Side-chain swaps in a minibinder against a Rhodobacterales glycosyltransferase

The target is a glycosyltransferase family 2 protein from Rhodobacterales.

Target sequence: MRVTSITPMKNEGPYILEWVAHNRMIGINDMLVFSNHCSDFTDVILERLDELGLVRHMINPSVRKQNARHHIELVRYVNELPRLRRSDWVTHIDADEFIRVKVGNGRLEDLVNAVPDADAISMSLRTFGCSGIDGILPDDGLVTETFRWRKDNNKSHAPVKYLARGGFPWTKFANNSPELAEPELCRVNWVNGDGTELPSEKIATPFKRLPPNMTAFGLVDIAHYTIRSFRGFLLQKDRGSANPIKGIKPTEPDLEDTMRYWDLYNCNEVEDEISKAGNPDLRGAVAELLKDTELADLHKASVNWHRMRAQELLKNKTYANIYRTILSRHEEVFPKVVSQIDDRFA

Starting binder: MSEDNKFVLNKIEKIEKEYKDYPKIMKMLEELKKEVKSEPNVDLRDVPIDLYPIAYELLKQGVDPSFLQDILYEVLVYKSEKKYEEEEEE

The predicted pose of the binder on its target:
Amino acid sequence: MRVTSITPMKNEGPYILEWVAHNRMIGINDMLVFSNHCSDFTDVILERLDELGLVRHMINPSVRKQNARHHIELVRYVNELPRLRRSDWVTHIDADEFIRVKVGNGRLEDLVNAVPDADAISMSLRTFGCSGIDGILPDDGLVTETFRWRKDNNKSHAPVKYLARGGFPWTKFANNSPELAEPELCRVNWVNGDGTELPSEKIATPFKRLPPNMTAFGLVDIAHYTIRSFRGFLLQKDRGSANPIKGIKPTEPDLEDTMRYWDLYNCNEVEDEISKAGNPDLRGAVAELLKDTELADLHKASVNWHRMRAQELLKNKTYANIYRTILSRHEEVFPKVVSQIDDRFA
Amino acid sequence: MSEDNKFVLNKIEKIEKEYKDYPKIMKMLEELKKEVKSEPNVDLRDVPIDLYPIAYELLKQGVDPSFLQDILYEVLVYKSEKKYEEEEEE
């Protein structure tokens, strides 16, 4: 079973090895990864993984085009590739998204076998907060074990990604849902995260979210780690300011907009049972990747780059104010998920 | 010496200024400069590939090699263009 994934990536160096190891373990065996202009060795790590046969790494075509909207140009390009239609299944996933299959041995094959007639599976995202963690993860730190507090329920529309048959006559493999022409609507089998068929009126037009009454997590969900510590959040806001694309100037983040984003994504309402249990197999798989001395050296350099950059950002008045504000807001909203400063994470 | 050789030598000399206090790295850069000077027409893409061992040595010494990233990026652009050609031939 060939599963092709599409991922744009910028400055995710500390997180790549875990994410690649996870994707391989669940059965994604054709990872197309497209880097934007990186400053933390992400692109070099990805190229080494390509040399090892673990990913297919290319420079994002939108980076080479003036004033391109990155995700839109990537989607246009990959839809021109025969590779997607030759695959058994296609998915778009981000570097902070971890697909979790909850049946069989936790593989995508087991998910597909649980819904054998499906042409598409909409997979709902579970939003994870910072879990009170301050610093950048240590060299051996795992995102999936460190950030274990999440949103309890989706009481509003929730984002989705998908797994869709490559051979089904979709008009487009878009980012959040595949798209289809009207004749195909009557023959498509499209289910949600517990195998329930989605209504024709929902799938008739492209969508990025499902309402609460269509959102389900029983067979599959996606753990979404948009906030990877207090200091990691500063780096996330910095990524836009370091973009070298001609005609796009970096700007300092606006506090009010930043706090709206923080309040939306710093969800620490319940402790996730899968994250609490840990994943020894994933930890072992990451350890195997680190036996390659080039990957180990690049990973360490990337973690160090993030630590040094975060320290530099804290010398900037705007970022220092954001940092103090998100700490205070977290203590106010989630007092039982206490801020933890750990030398391992600094 | 071609304009490409001058461009490459200027980039190497810029790196030397940044890493002058690292004798092993300076020796590697000096060896690379000798190769560039001995070639009648240096392919810019070949020289960035030779910088990978220098970048890895910087990493092993705990030195941030981010200064080399612009040069490494051009190698990745070249390799990526070859991969796009392979995908279009399918």
């Amino acid at each position: 079973m060939r599963v092709t994934s599409i991922t744009p990536m910028k400055n995710e160096g500390p997180y790549i090895l875990e994410w690649v190891a996870h994707n391989r373990m669940i059965g994604i065996n054709d990872m197309l990864v497209f880097s934007n202009h990186c400053s933390d060795f992400t692109d070099v790590i990805l190229e080494r993984l390509d040399e090892l046969g673990l990913v297919r790494h290319m420079i994002n075509p939108s980076v080479r085009k003036q004033n391109a909207r990155h995700h839109i140009e990537l989607v246009r390009y990959v839809n021109e590739l025969p590779r997607l239609r030759r695959s058994d299944w296609v998915t778009h996933i981000d570097a902070d998204e971890f697909i979790r299959v909850k049946v069989g041995n936790g593989r995508l094959e087991d998910l597909v076998n649980a819904v054998p007639d499906a042409d598409a599976i909409s997979m709902s995202l579970r939003t994870f907060g910072c879990s009170g963690i301050d610093g950048i993860l240590p060299d051996d730190g795992l995102v999936t074990e460190t950030f274990r507090w999440r949103k309890d329920n989706n009481k509003s529309h929730a984002p989705v990604k998908y797994l869709a048959r490559g051979g089904f006559p979709w008009t487009k493999f878009a980012n959040n849902s595949p798209e289809l022409a009207e004749p195909e609507l009557c023959r498509v089998n499209w289910v949600n995260g517990d195998g329930t068929e989605l209504p024709s009126e929902k799938i008739a037009t492209p969508f990025k979210r499902l309402p609460p009454n269509m959102t389900a997590f029983g067979l599959v969900d996606i753990a979404h780690y948009t906030i990877r510590s207090f200091r990691g959040f500063l780096l996330q806001k910095d990524r836009g300011s370091a973009n070298p694309i001609k005609g796009i100037k970096p700007t300092e983040p606006d506090l009010e907009d930043t706090m709206r984003y923080w309040d939306l994504y710093n969800c620490n309402e319940v402790e996730d049972e899968i994250s609490k249990a840990g994943n020894p197999d994933l930890r072992g798989a990451v350890a195997e990747l680190l036996k390659d001395t080039e990957l180990a050296d690049l990973h360490k350099a990337s973690v160090n780059w993030h630590r040094m950059r975060a320290q530099e950002l804290l010398k900037n008045k705007t970022y220092a104010n954001i940092y103090r504000t998100i700490l205070s807001r977290h203590e106010e909203v989630f007092p039982k998920v206490v801020s933890q400063i750990d030398d391992r994470f600094a | 010496m071609s304009e490409d050789n001058k461009f490459v030598l200027n980039k190497i000399e810029k790196i030397e200024k940044e890493y002058k206090d690292y004798p092993k790295i300076m020796k590697m850069l000096e060896e690379l400069k000798k190769e560039v000077k001995s070639e009648p027409n240096v392919d810019l893409r070949d020289v960035p590939i030779d910088l990978y061992p220098i970048a890895y040595e910087l990493l092993k010494q705990g030195v941030d090699p981010s200064f080399l990233q612009d040069i490494l990026y051009e190698v990745l652009v070249y390799k990526s263009e070859k991969k796009y050609e392979e995908e279009e031939e399918e």

All structures and binding effects here are computed, and none were measured experimentally.

Round 1 makes the binder swaps Q69E and L76Y, and predicted affinity is lower. In the parent, the best design so far, Gln69 hydrogen-bonds to the backbone of target Ser39, while Leu76 rests against target Asp43, Glu47 and Ile59. The variant cannot be placed confidently, perhaps because it adds charge and bulk beside an acidic patch.

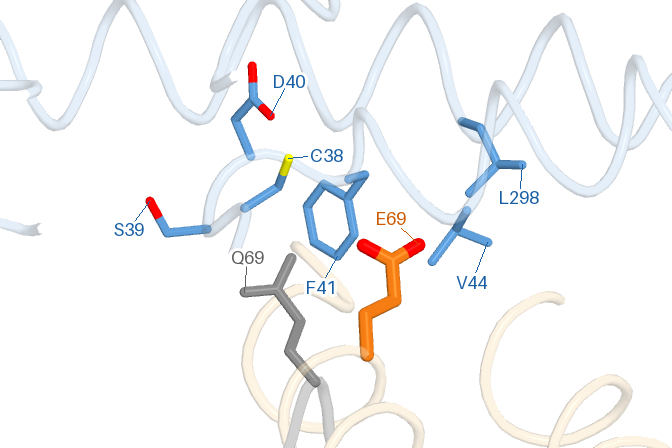
Q69E overlaid on the parent's pose near target Ser39 and Phe41, with the old side chain gray, the new one orange and target residues blue. Each close-up shows one of several predicted models, with close polar atoms joined by dashes; only those that persist from model to model count as bonds in the text.

Round 2, Y56D with S80I, comes out behind in the prediction. Binder Tyr56 has no consistent contact here, but Ser80 lies against target Met58 and Ile59 and hydrogen-bonds to the latter's backbone. Isoleucine is larger and lacks a hydroxyl, which may matter, though the variant's pose is uncertain.

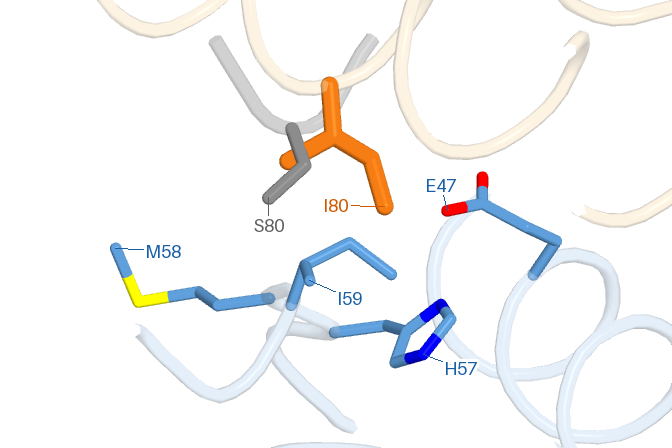
S80I beside target Met58 and Ile59.

Round 3 tries L59K and K79N, and the modelled interaction gets weaker. Binder Leu59 has no steady partner yet, whereas Lys79 touches target Glu47 and forms a salt bridge with Glu51. Neutral asparagine cannot supply that bridge, but without a reliable pose this is only a possible cause.

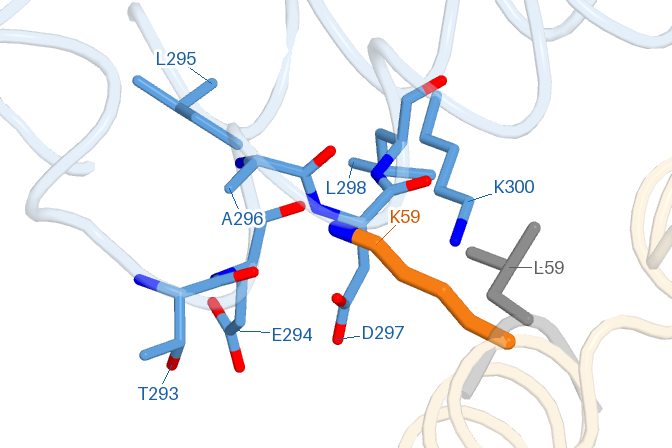
L59K overlaid on the parent's pose near target Asp297 and Leu298.

In round 4, Y73E plus L76P is computed to be unfavorable, with no dependable pose. Binder Tyr73 covers target His37 and Ile59, and Leu76 also meets Ile59. Glutamate gives up the ring, and proline probably disrupts the binder's fourth helix. The starting design remains the parent.

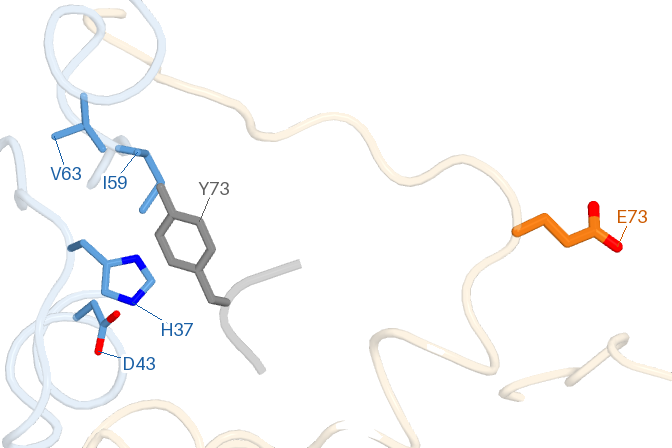
Y73E overlaid on the parent's pose near target His37 and Ile59.

Round 5 combines Y84M and E90R, and predicted affinity is much higher. Binder Met84 keeps the tyrosine's contacts with target Met58, Pro61 and Tyr77, despite losing a hydrogen bond to the Ile59 backbone. Binder Arg90 retains a backbone hydrogen bond to target Arg86 but sits near the like charges of Arg56 and Arg83. Elsewhere, binder Tyr52 reaches target Val44, and Tyr56 reaches Phe41 and Asn304. Flexible methionine may let the binder settle better, though neither swap is tested alone. Both enter the parent.

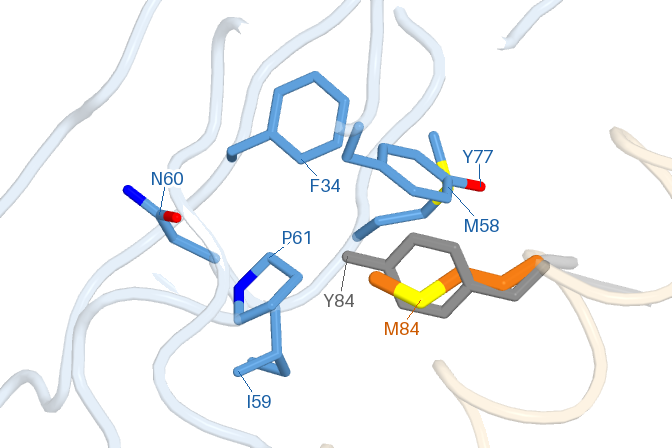
Y84M among target Met58, Pro61 and Tyr77.

With L59I and R90E, round 6 falls far behind in the prediction. Binder Leu59 now touches target Phe41, Trp305 and Met308, while isoleucine meets only Phe41 and Ala301. Binder Tyr52 and Tyr56 also lose Phe41. Restoring Glu90 removes the apparent repulsion without rescuing the design, so lost hydrophobic packing is a plausible explanation.

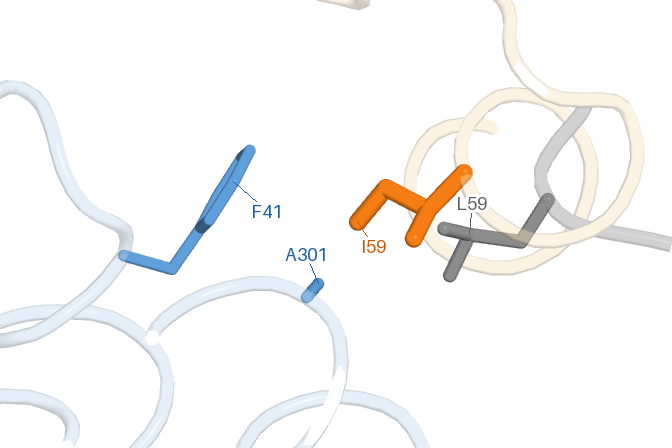
L59I near target Phe41 and Ala301, with the old binder overlaid on the new pose.

Round 7 brings Q69R and M84F, and the binder is predicted to bind much more weakly. No trustworthy pose emerges. Arginine may be too long for the site by target Ser39, or a rigid ring may fit between target Met58, Pro61 and Tyr77 less well than methionine.

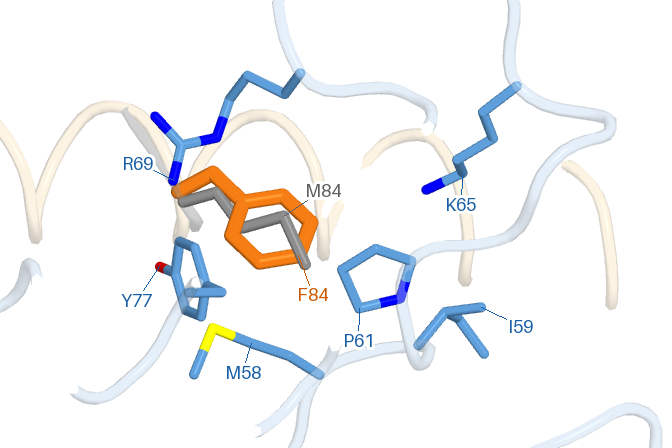
M84F beside target Met58, Pro61 and Tyr77.

Round 8 pairs Y52R with E87D, and the modelled interaction gets stronger. Binder residue 52 trades packing against target Phe41, Val44 and Leu298 for a salt bridge to Glu51. The shorter binder Asp87 keeps its bridges to target Arg56 and Arg83, now resting on Arg56 instead of Met58. The pose shifts, bringing binder Tyr56 onto target Glu294 and Leu298, and binder Leu59 onto target Asp297. Better charge pairing may contribute, but the swaps cannot be separated. Both are carried forward.

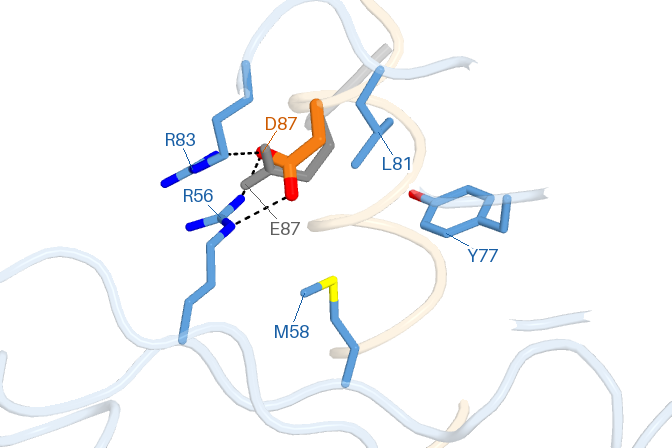
E87D beside target Arg56 and Arg83.

For Y56L and K79Y in round 9, predicted affinity is far lower, and the placement is unreliable. Binder Lys79 only grazes target Glu47 in this parent. Losing the binder's Tyr56 ring from target Glu294 and Leu298 could be costly, as could fitting a new ring at 79.

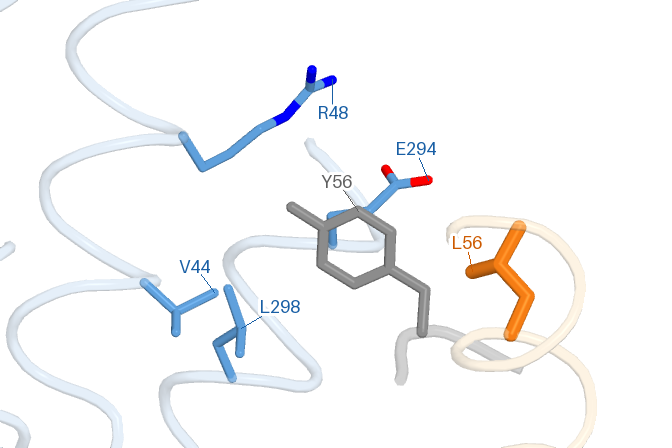
Y56L overlaid on the parent's pose near target Glu294 and Leu298.

Round 10, D64N with E86Q, is computed to be unfavorable. Binder residue 64 stays marginal near target Phe41, while residue 86 exchanges its salt bridge to target Arg56 for a hydrogen bond. Binder Leu59 also leaves target Asp297 and Leu298. The result suggests that Arg56 prefers a charged partner.

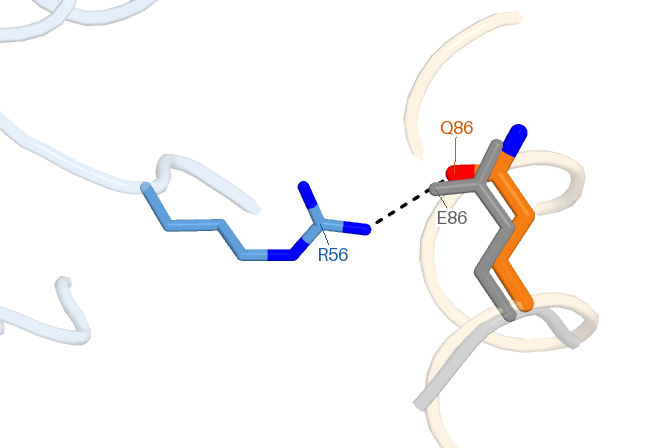
E86Q beside target Arg56.

Round 11 introduces E81F and D87E, and the modelled interaction gets much weaker. Binder Glu81 forms a salt bridge with target Arg64, whereas phenylalanine merely lies against Val63 and Arg64. Binder Glu87 still bridges target Arg56 and Arg83, so the lost charge at 81 is the likelier cause, although binder Lys83 and Gln69 also lose backbone hydrogen bonds.

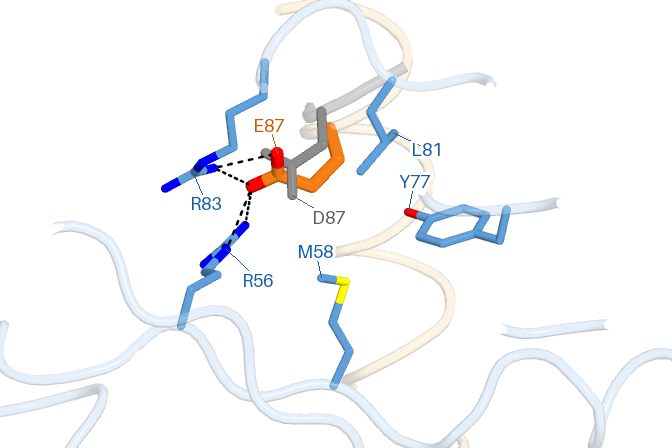
D87E near target Arg56, Met58 and Arg83.

Y56L and E81F together, in round 12, come out far behind in the prediction. Binder Leu56 touches target Asp297 in place of Glu294 and Leu298, and Phe81 again replaces the bridge to target Arg64 with packing. A new salt bridge from binder Arg52 to target Glu294 apparently does not compensate.

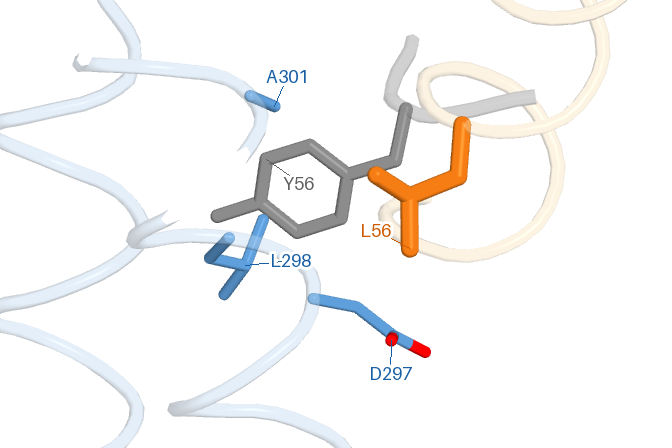
Y56L near target Asp297 and Leu298, with the old binder overlaid on the new pose.

Round 13 tests P48I with E81F, and predicted affinity is much lower. Binder Pro48 has no stable target contact, though replacing it could alter its loop. The variant's pose is unresolved, but the repeated large losses with E81F point toward the bridge to target Arg64.

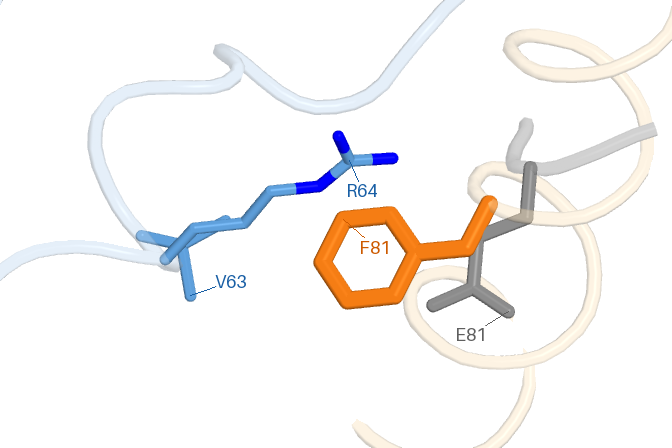
E81F beside target Val63 and Arg64.

In round 14, A55L and L72N leave predicted affinity essentially unchanged. Binder Leu55 reaches target Phe41 and Val44, where alanine had no steady contact, and residue 72 only brushes Val44 either way. Binder Leu59 moves from target Asp297 and Leu298 to Phe41, so gains and losses may cancel. The parent stays.

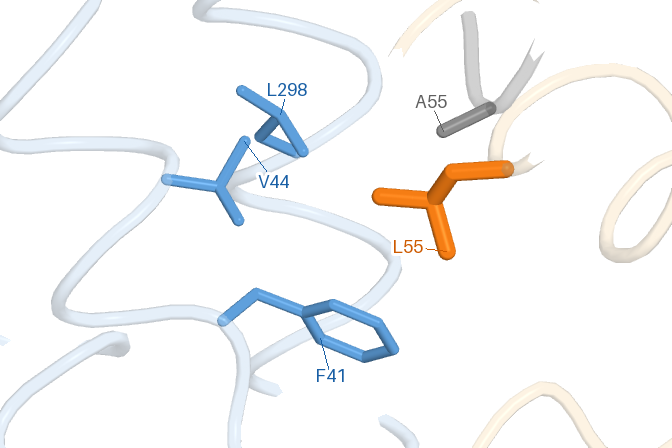
A55L near target Phe41 and Val44.

The round 15 variant, R45Q with E88K, is predicted to bind more weakly. Binder residue 45 has no regular partner before or after. Binder Lys88 keeps the glutamate's contact with target Tyr77 and adds a salt bridge to Glu80. Meanwhile, binder Lys83 loses its backbone bond to target Arg56, and binder Met84 loses target Phe34, which may outweigh the new bridge.

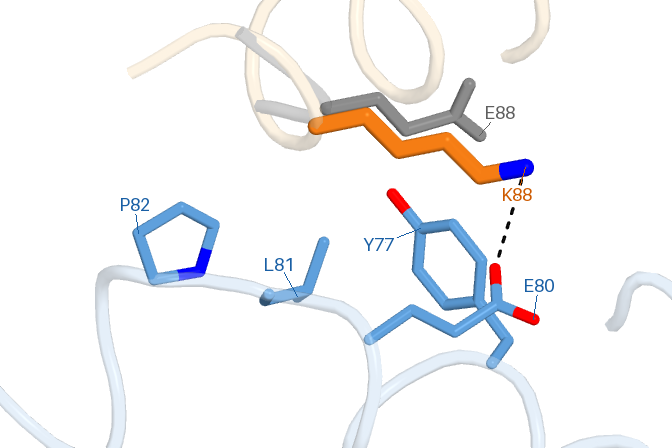
E88K beside target Tyr77 and Glu80.

Round 16 makes K27E and Y56L, and the pair is computed to be unfavorable. Binder residue 27 has no lasting contact in either form, while Leu56 again swaps target Glu294 and Leu298 for Asp297. Every Y56L variant trails its parent, suggesting that tyrosine's broad ring suits this surface, although the swap never appears alone.

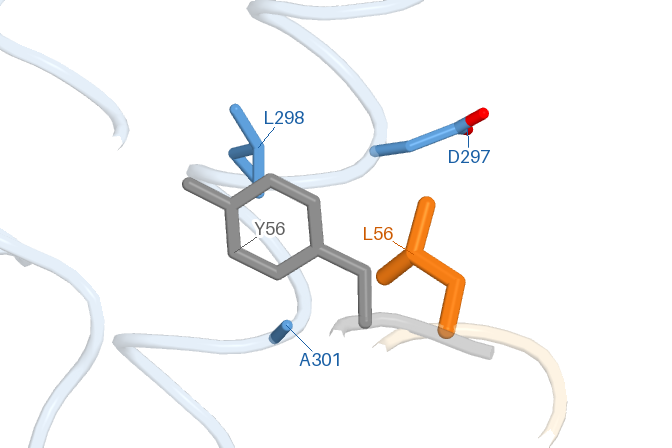
Y56L near target Asp297, Leu298 and Ala301, with the old binder overlaid on the new pose.

The best design is the round 8 parent, carrying Y52R, Y84M, E87D and E90R. It has a confident modelled interface and is predicted to bind much more tightly than the start.

Final binder: MSEDNKFVLNKIEKIEKEYKDYPKIMKMLEELKKEVKSEPNVDLRDVPIDLRPIAYELLKQGVDPSFLQDILYEVLVYKSEKKMEEDEER

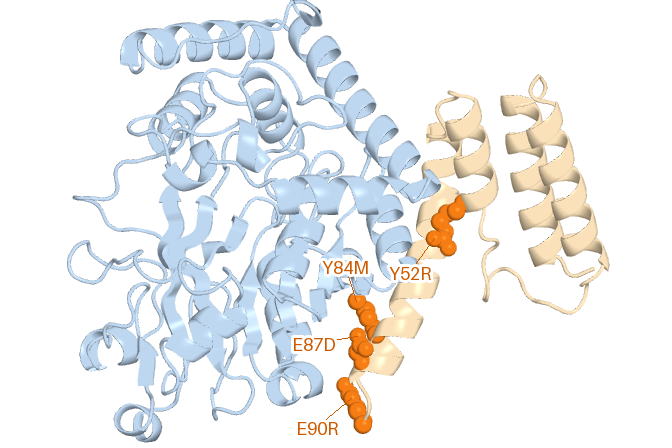
The final complex, with the target pale blue, the binder pale orange and side chains that differ from the start as orange spheres.

The predictions favor a binder that lays its fourth helix across target His57, Met58 and Ile59. On the binder, that means an aromatic Tyr73, an aliphatic Leu76, a small hydrogen-bonding Ser80, and a flexible Met84 against target Phe34, Met58, Pro61 and Tyr77. Binder Gln69 adds a hydrogen bond to the backbone of target Cys38, while Tyr56 and Leu59 on the third helix cover target Leu298 and its neighbors.

Around this core, the predictions favor complementary charges: binder Arg52 facing target Glu51, binder Lys83 facing target Glu47 and Asp50, binder Glu81 facing target Arg64, and binder acids at 86 and 87 facing target Arg56, with 87 also reaching Arg83. They argue against removing those acids, replacing Tyr56 with leucine, or putting proline or extra bulk into the central helix contacts. Because the swaps all come in pairs, each single-position preference remains an inference.